Substitutions in a nanobody designed against a CoA-binding domain protein

The target is a CoA-binding domain-containing protein from Bacteroidota, and the sequence used may represent one domain of it. The site consists of several loops together with neighbouring helix and strand residues.

Target sequence: MSDKKKTVVLGASPNPDRYSFLAVNKLTAHGHPVVAIGKKAAQIGNIPISTDHPSQEDVDTVTLYMNPGNQKEYYDYIMNLHPKRIIFNPGTENDELAKMAGEKGIDTLEACTLVLLSTGQY

Starting nanobody (VHH) sequence: EVQLVESGGGLVQPGGSLRLSCAASGYTVSSYFMGWYRQAPGKGREFVAAIYRNGSTEYADSVKGRFTISRDNSKNTVYLQMNSLRAEDTAVYYCAAMNFGDDGYAYWGQGTQVTVSS

Here is the predicted structure of the unmutated complex.
Amino acid sequence: MSDKKKTVVLGASPNPDRYSFLAVNKLTAHGHPVVAIGKKAAQIGNIPISTDHPSQEDVDTVTLYMNPGNQKEYYDYIMNLHPKRIIFNPGTENDELAKMAGEKGIDTLEACTLVLLSTGQY
Amino acid sequence: EVQLVESGGGLVQPGGSLRLSCAASGYTVSSYFMGWYRQAPGKGREFVAAIYRNGSTEYADSVKGRFTISRDNSKNTVYLQMNSLRAEDTAVYYCAAMNFGDDGYAYWGQGTQVTVSS
């Protein structure tokens, strides 16, 4: 039985040249439920990009596609989602957020989501 | 002005070994993500190996146990040790430095040809 991991993609972009666009598509292709959140309301296939902070239940993973400075406005949102893990894609590493997550029992991982998906390690 | 220069490719027999090097400038290999990708003729570019800023590594299943990614911070260089080479490893191998933030980017080297043939 395949383990499906509900994933919130923070920093989603409708630009197909962006890695967050590829990540939403690849997560969806692997059968993971995806919530995409970004700065521009749009669509990635059938997945809408929300510009608000919609509440979500049973979030397994938050994967970050935004610089550490831009993560600050999402700290409370991420903590309220209480995911099992946060993935810091390369270039998004944030020691402050990782420390906050650890204090709340949220696992953190510095890894590339696209690589994890392609290697079966997601 | 990131620059990545691959070297170490060549012609090798099945079962042989090669060590690829990727010399980086304008980019500190120990601070960010470094990866190796490859592209065989008529195919898309595929992931081979990565090393993260914390030193952990990932490998494609097709190369696990045969290939090892490493880095030498004093030379600002990433390596791919390729052992037990097979015909299906024939490809152009690309070094990549990637950032996945808001203005995410990828820098690619020019590639180095690896040909595994008897």
């Amino acid at each position: 039985m395949s383990d499906k991991k509900k994933t919130v993609v923070l920093g989603a972009s409708p630009n197909p040249d962006r890695y967050s666009f590829l990540a939403v598509n690849k997560l969806t292709a692997h059968g993971h439920p995806v919530v995409a959140i970004g700065k521009k309301a749009a669509q990635i296939g059938n997945i809408p990009i929300s510009t608000d902070h919609p509440s979500q239940e049973d979030v397994d993973t938050v994967t970050l596609y935004m610089n550490p400075g831009n993560q600050k406005e999402y700290y409370d949102y991420i903590m309220n989602l209480h995911p099992k893990r946060i993935i810091f894609n390369p270039g998004t590493e944030n020691d402050e957020l990782a420390k906050m997550a650890g204090e709340k029992g949220i696992d953190t991982l510095e890894a590339c989501t696209l690589v994890l998906l392609s290697t079966g390690q997601y | 002005e990131v620059q990545l220069v691959e070297s170490g490719g060549g012609l090798v027999q099945p079962g042989g070994s090669l060590r690829l090097s990727c010399a980086a400038s304008g980019y500190t290999v120990s601070s960010y993500f470094m990866g190796w990708y490859r592209q065989a003729p008529g195919k898309g570019r595929e992931f081979v190996a990565a090393i993260y800023r914390n030193g952990s590594t990932e490998y494609a299943d097709s190369v696990k146990g045969r290939f090892t990614i490493s880095r030498d911070n004093s030379k600002n260089t990433v390596y791919l040790q390729m052992n037990s080479l097979r015909a299906e490893d024939t490809a152009v191998y690309y070094c990549a430095a990637m950032n996945f933030g808001d203005d995410g980017y990828a820098y690619w080297g020019q590639g180095t040809q690896v040909t595994v043939s008897s």

All structures and outcomes here are computed estimates of how well the interface forms, and none has been tested experimentally. Residues are numbered sequentially along each chain, without an antibody numbering scheme.

In the starting model, binder F33 (CDR1), F47 (framework) and E58 (CDR2) gather around target V115. In CDR2, Y52 lies against target P90, A111 and C112, while R53 forms salt bridges with target D95 and E110. In CDR3, F100 sits among target Y19, Y65, N89, P90 and C112, and D102 hydrogen-bonds to target R18, N67 and N70. Each mutant is made from and compared with the parent, meaning the best design so far, which at first is the starting design.

(1) E to N at position 58 with Y to I at position 105 is predicted to be tolerated, and the parent is retained. Binder N58 keeps the contact with target V115 and adds a hydrogen bond to Q121, while I105 in CDR3 is as peripheral as the tyrosine was. Binder Y52 loses target P90, and the D102 backbone loses its hydrogen bonds to target R18 and N67, so gains and losses may cancel.

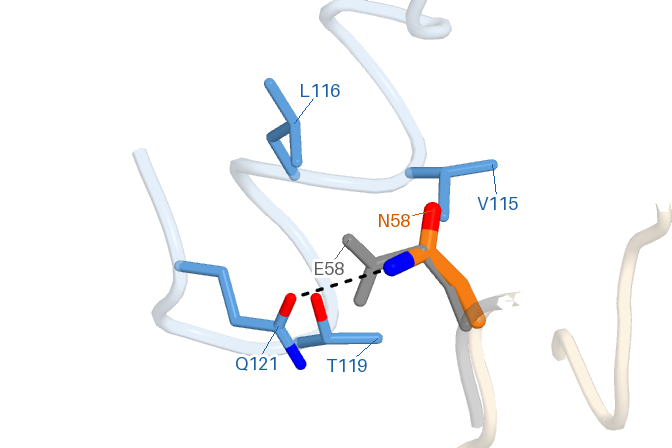
E to N at position 58, with the old side chain in gray, the new one in orange and target V115, L116, T119 and Q121 in blue. Dashes in these pictures mark polar contacts in a single prediction; only those that persist from model to model count as bonds in the text.

(2) Y to R at position 52 with G to L at position 101 ranks far lower. No reliable pose emerges. In the parent, Y52 covers target P90, A111 and C112 and hydrogen-bonds to the C112 backbone, while G101 in CDR3 skims the target loops around N67 and P90. A charge may suit the first surface poorly and a side chain may crowd the second, but the effects cannot be separated.

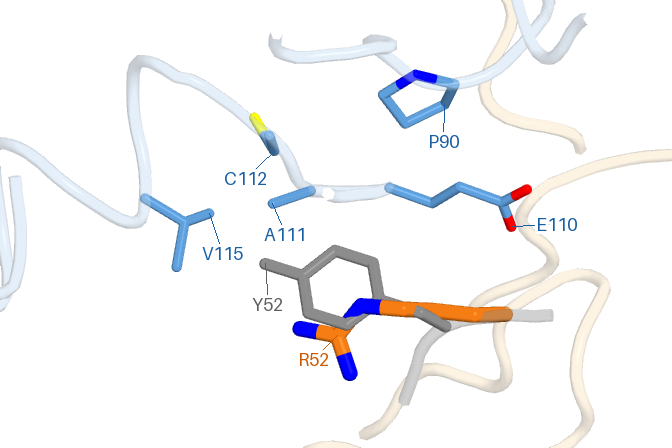
Y to R at position 52, with target P90, E110, A111, C112 and V115.

(3) Y to Q at position 52 with R to K at position 53 is predicted to be strongly damaging. Again the complex cannot be modelled with confidence. Glutamine lacks the ring that rests on target P90 and A111. Lysine keeps the positive charge but may not span target D95 and E110 as the broad guanidinium group of arginine does. Either change could be responsible.

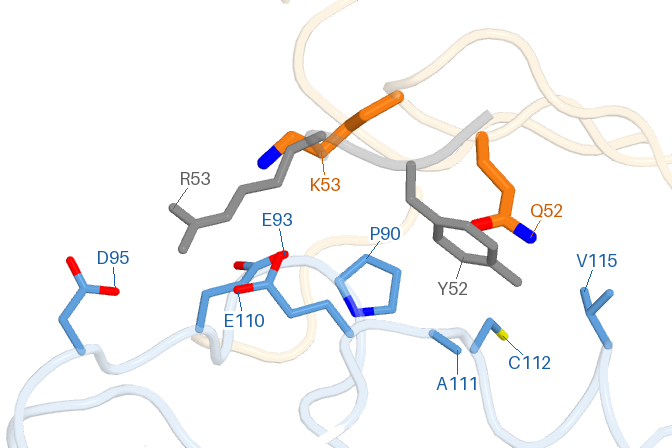
Y to Q at position 52 and R to K at position 53, with target residues including P90, D95, E110 and C112.

(4) With F to R at position 100 and G to F at position 101, the mutant ranks lower. The pose shifts: binder R100 meets only target G91, leaving the pocket lined by Y19, Y65, N89, P90 and C112, and binder F101 finds no stable partner. The salt bridge from binder R53 to target E110 also disappears. A charge in a largely nonpolar pocket, or added bulk beside it, could displace the loop.

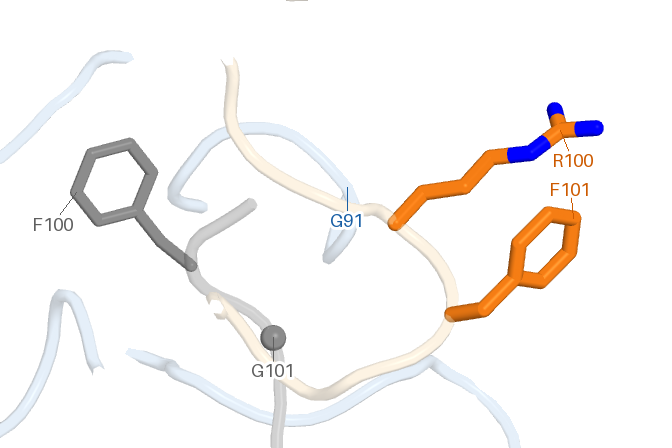
F to R at position 100 and G to F at position 101 near target G91, with the parent superimposed on the new pose.

(5) F to M at position 100 with Y to Q at position 105 is predicted to be damaging. Contacts at these positions do not explain the result, since M100 reproduces those of phenylalanine and Q105 still only grazes target Y19. Elsewhere, binder Y52 loses target P90 and binder D102 loses target R18 and M66, although binder Y32 and M98 gain target G91 and Y19, respectively.

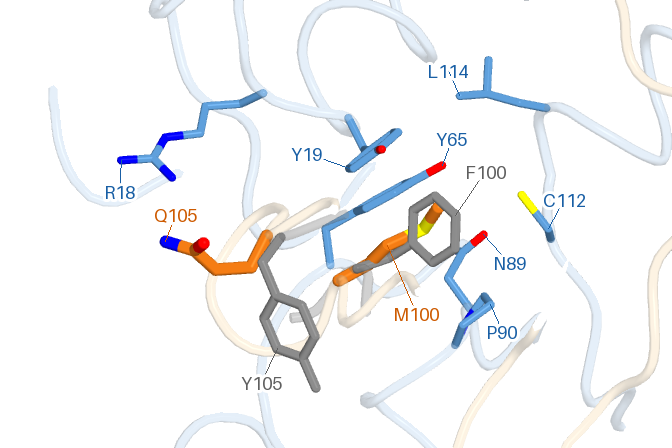
F to M at position 100 and Y to Q at position 105, with target residues including R18, Y19, Y65 and P90.

(6) Made alone, F to Y at position 100 ranks lower. Tyrosine keeps the same pocket contacts and the main-chain hydrogen bond with target P90, although binder Y52 no longer rests on that proline. The only chemical difference is a hydroxyl group, which suggests that the pocket accommodates a longer, polar-tipped ring poorly.

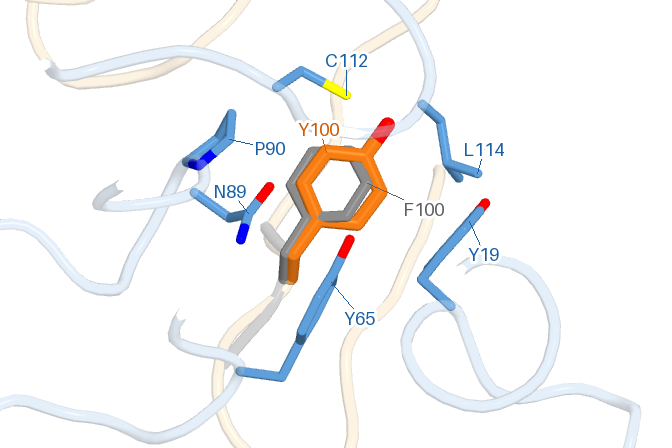
F to Y at position 100, with target Y19, Y65, N89, P90, C112 and L114.

(7) N to P at position 54 is predicted to be tolerated, and is not carried forward. This CDR2 asparagine only brushes target E110, whereas proline settles against it. The loop appears to accept a more constrained backbone here, but the closer contact brings no evident benefit.

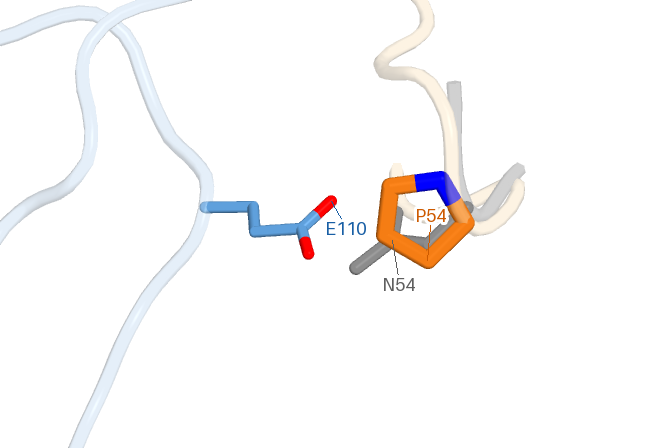
N to P at position 54, beside target E110.

(8) N to I at position 54 with Y to K at position 59 ranks about level with the parent, which is kept. Before and after, these CDR2 positions make only glancing contact with target E110 and T119, respectively. Their place at the rim probably explains why such different chemistry matters so little.

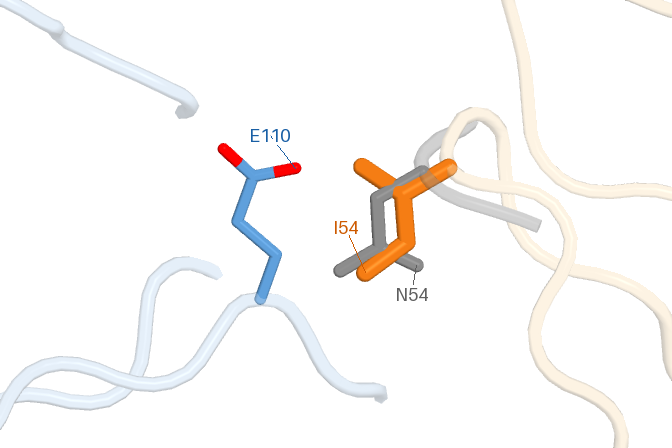
N to I at position 54, beside target E110.

(9) The combination of E to Y at position 58 and Y to N at position 105 ranks lower. Binder Y58 trades target V115 for L116 and Q121, and binder N105 gives up the faint contact with target Y19. Binder Y52 also loses target P90, and D102 loses a hydrogen bond to target N67. Tyrosine may be too large to stay against V115, though the change at 105 could also contribute.

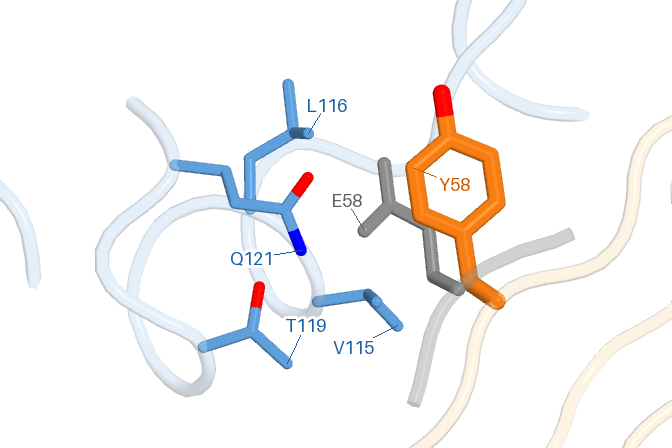
E to Y at position 58, with target V115, L116, T119 and Q121.

(10) N to I at position 99 with F to W at position 100 is predicted to be damaging. In a shifted pose, W100 lies outside the pocket, against target P68, G91 and E93. Binder I99 loses the light contacts that asparagine makes with target Y19, P90 and G91, and binder R53 parts from target E93 and E110. The indole is plausibly too bulky for the pocket, although it is not tested alone.

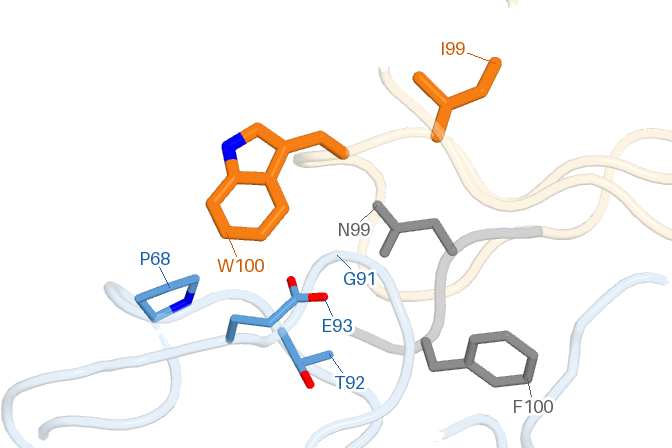
F to W at position 100 and N to I at position 99, with target P68, G91, T92 and E93 and the parent superimposed on the new pose.

(11) D to H at position 102 leaves the ranking about unchanged, and the parent stays. Histidine keeps none of the aspartate's contacts with target R18, M66, N67 and N70, and binder F100 loses target N89 and C112. However, binder D103, G104 and Y105 form new hydrogen bonds to target R18, Y19 and N15, respectively. This stretch of CDR3 seems able to compensate with an alternative polar network.

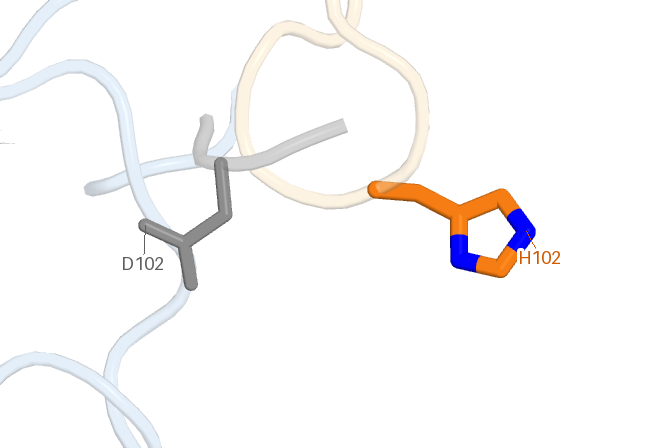
D to H at position 102, with the parent superimposed on the new pose and no target residue near enough to be drawn.

(12) F to L at position 33 with Y to R at position 105 ranks lower. The smaller L33 keeps target P90 but exchanges V115 for C112. Binder R105 brings a positive charge close to target R18, and binder D102 loses part of its hold on target R18, M66 and N67. Charge repulsion and poorer coverage of V115 are both plausible causes.

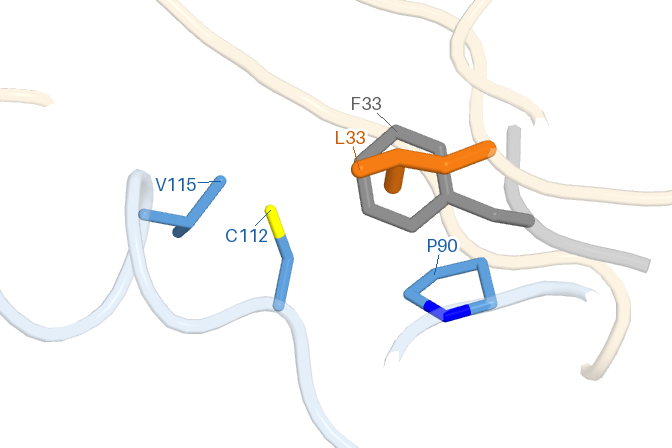
F to L at position 33, with target P90, C112 and V115.

(13) Pairing G to M at position 101 with D to Q at position 103 is predicted to be damaging. Both residues make closer contact than before, M101 with target N67 and G91, and Q103 with target R18. Between them, however, binder D102 loses target M66 and some of its hydrogen bonding to N67. Methionine may push the loop out of place, and glutamine removes a negative charge that could complement R18.

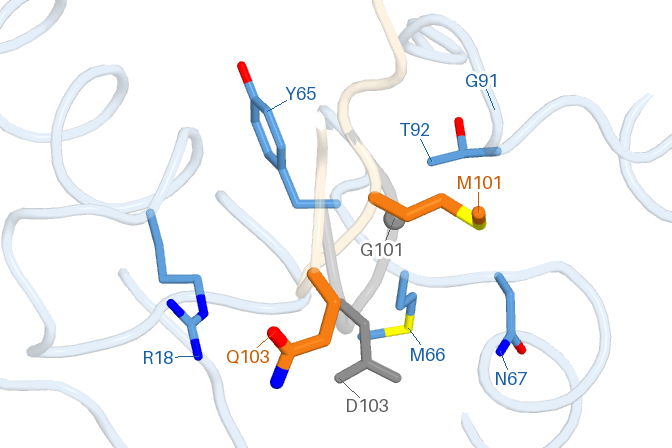
G to M at position 101 and D to Q at position 103, with target R18, Y65, M66, N67, G91 and T92.

(14) G to Y at position 101, on its own, ranks far lower. The binder can no longer be placed reliably on the target. Glycine lies close to target Y65, M66, N67, P90 and T92, where there is probably little room for a ring, and it may also permit a backbone turn that other residues resist. Either reading fits the lower ranks of the mutants carrying L, F or M here.

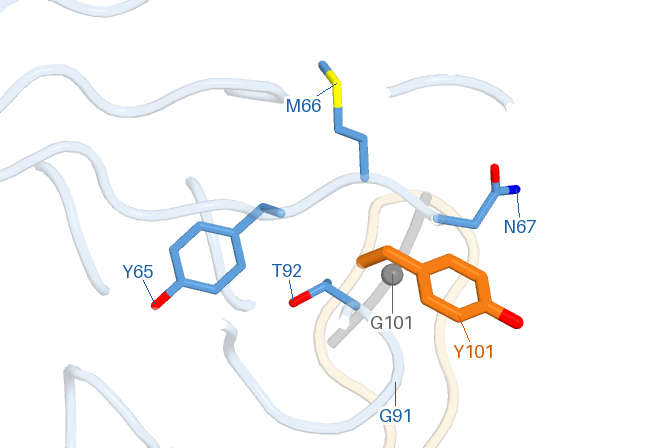
G to Y at position 101, with target Y65, M66, N67, G91 and T92.

(15) Y to H at position 52 with N to T at position 99 is predicted to be strongly damaging. H52 retains only target A111, losing P90, C112 and the hydrogen bond to the C112 backbone. T99 makes the same light contacts as asparagine. The contacts therefore point toward the shorter ring at position 52, without excluding an effect of threonine on the shape of CDR3.

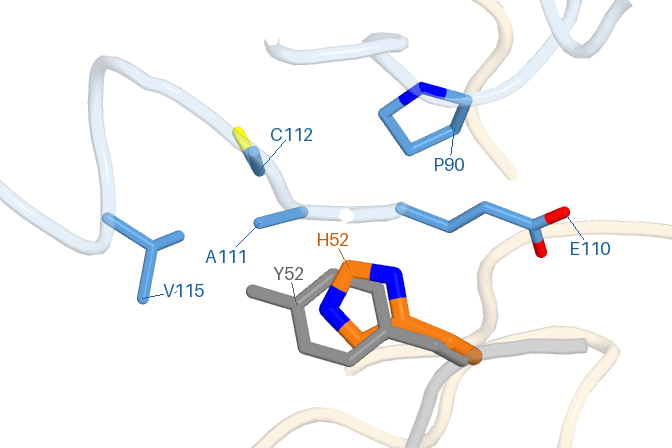
Y to H at position 52, with target P90, E110, A111, C112 and V115.

(16) E to H at position 58 is predicted to be advantageous, and this mutant becomes the parent. Histidine keeps the contact with target V115 and extends it to L116 on the same helix. A compact, mostly neutral ring probably suits this hydrophobic patch better than a carboxylate does. Of these adjacent target residues, the earlier asparagine engages only V115 and the tyrosine only L116.

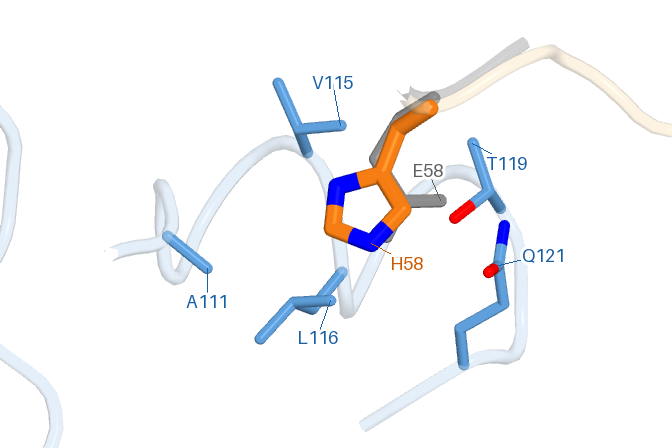
E to H at position 58, with target A111, V115, L116, T119 and Q121.

(17) Y to L at position 52 with Y to F at position 105 ranks lower than the new parent. Like histidine, L52 holds only target A111, and its side chain cannot hydrogen-bond to the C112 backbone. F105 remains at the edge of target Y19. Added contacts from binder F33 to target C112 and V115, and from binder H58 to target Q121, apparently do not compensate.

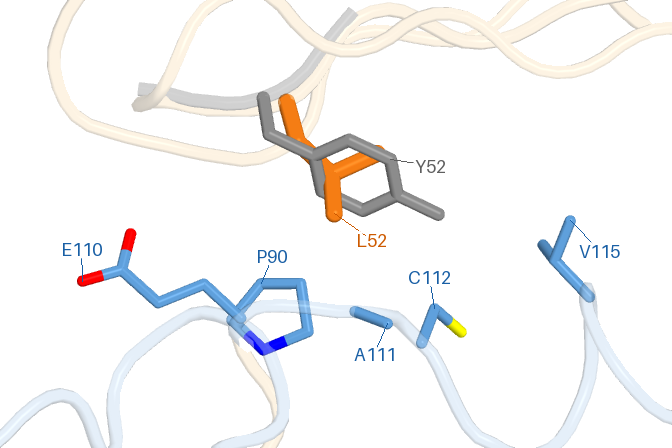
Y to L at position 52, with target P90, E110, A111, C112 and V115.

(18) With M to L at position 98 and A to D at position 106, the mutant ranks higher, and both CDR3 substitutions join H58 in the parent. Where alanine scarcely reaches target Y19, D106 lies against it and forms a hydrogen bond. L98, like methionine, only grazes target Y19 and P90. Binder D103 gains a hydrogen bond to target N67 as D102 yields some contact there. D106 is the likelier contributor, but it is not isolated.

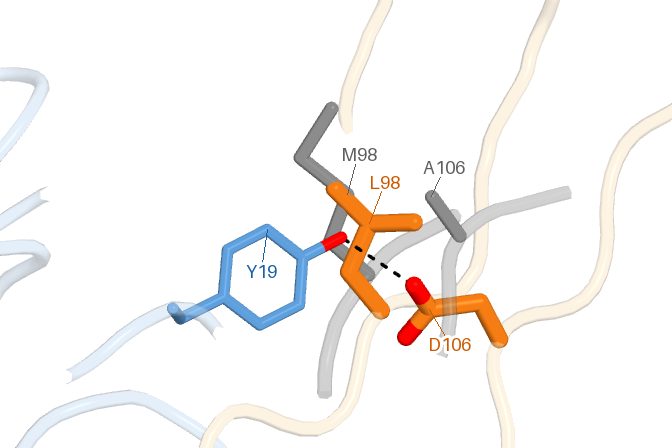
M to L at position 98 and A to D at position 106, beside target Y19.

(19) Y to N at position 32 with F to M at position 100 is predicted to be advantageous, and both are kept. Position 32 in CDR1 has no persistent target contact before or after, and M100 preserves the pocket contacts and the main-chain hydrogen bond with target P90. Binder N54 gains target E110 while Y52 loses target P90. These changes do not clearly explain the improvement. Because M100 also occurs in the lower-ranked mutant 5, the accompanying substitution or the parent probably matters.

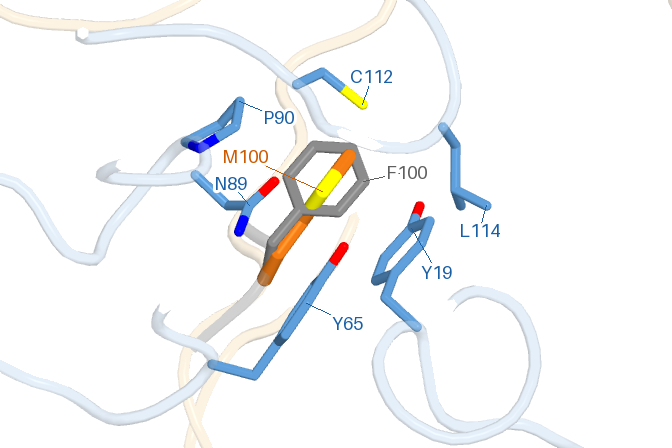
F to M at position 100, with target Y19, Y65, N89, P90, C112 and L114.

Mutant 19 is the best design overall, differing from the start by N32, H58, L98, M100 and D106. It ranks far higher than the starting design, and its interface is predicted with confidence.

Final nanobody sequence: EVQLVESGGGLVQPGGSLRLSCAASGYTVSSNFMGWYRQAPGKGREFVAAIYRNGSTHYADSVKGRFTISRDNSKNTVYLQMNSLRAEDTAVYYCAALNMGDDGYDYWGQGTQVTVSS

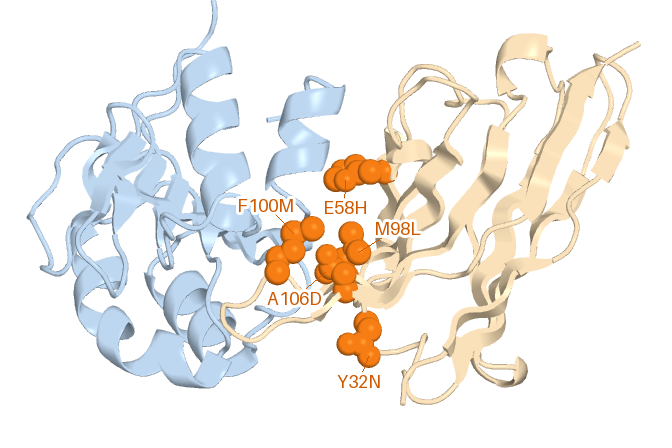
The final complex, with the target in pale blue, the binder in pale orange and the side chains that differ from the start as orange spheres.

The predictions favor a binder centred on the target surface around P90 and C112. At binder position 100, they favor a nonpolar side chain of moderate size, F or, in the final context, M, followed by glycine at 101. At position 52 they favor tyrosine, which both covers target A111 and C112 and hydrogen-bonds to the backbone there; every replacement ranks lower, although each comes with a second substitution. Around this core, the best design keeps aromatic F33 and F47 against target P90 and V115, respectively, and the positive R53 paired with target D95 and E110.

At the edges, the predictions favor histidine at binder position 58, against target V115 and L116, and probably aspartate at 106, against target Y19. Binder D102 and D103 supply hydrogen bonds around target N67, although D102 appears replaceable, as do positions 54 and 59. The changes to avoid are bulk at 101, a charged, polar-tipped or oversized side chain at 100, loss of the tyrosine at 52 and, more tentatively, a positive charge at 105 beside target R18.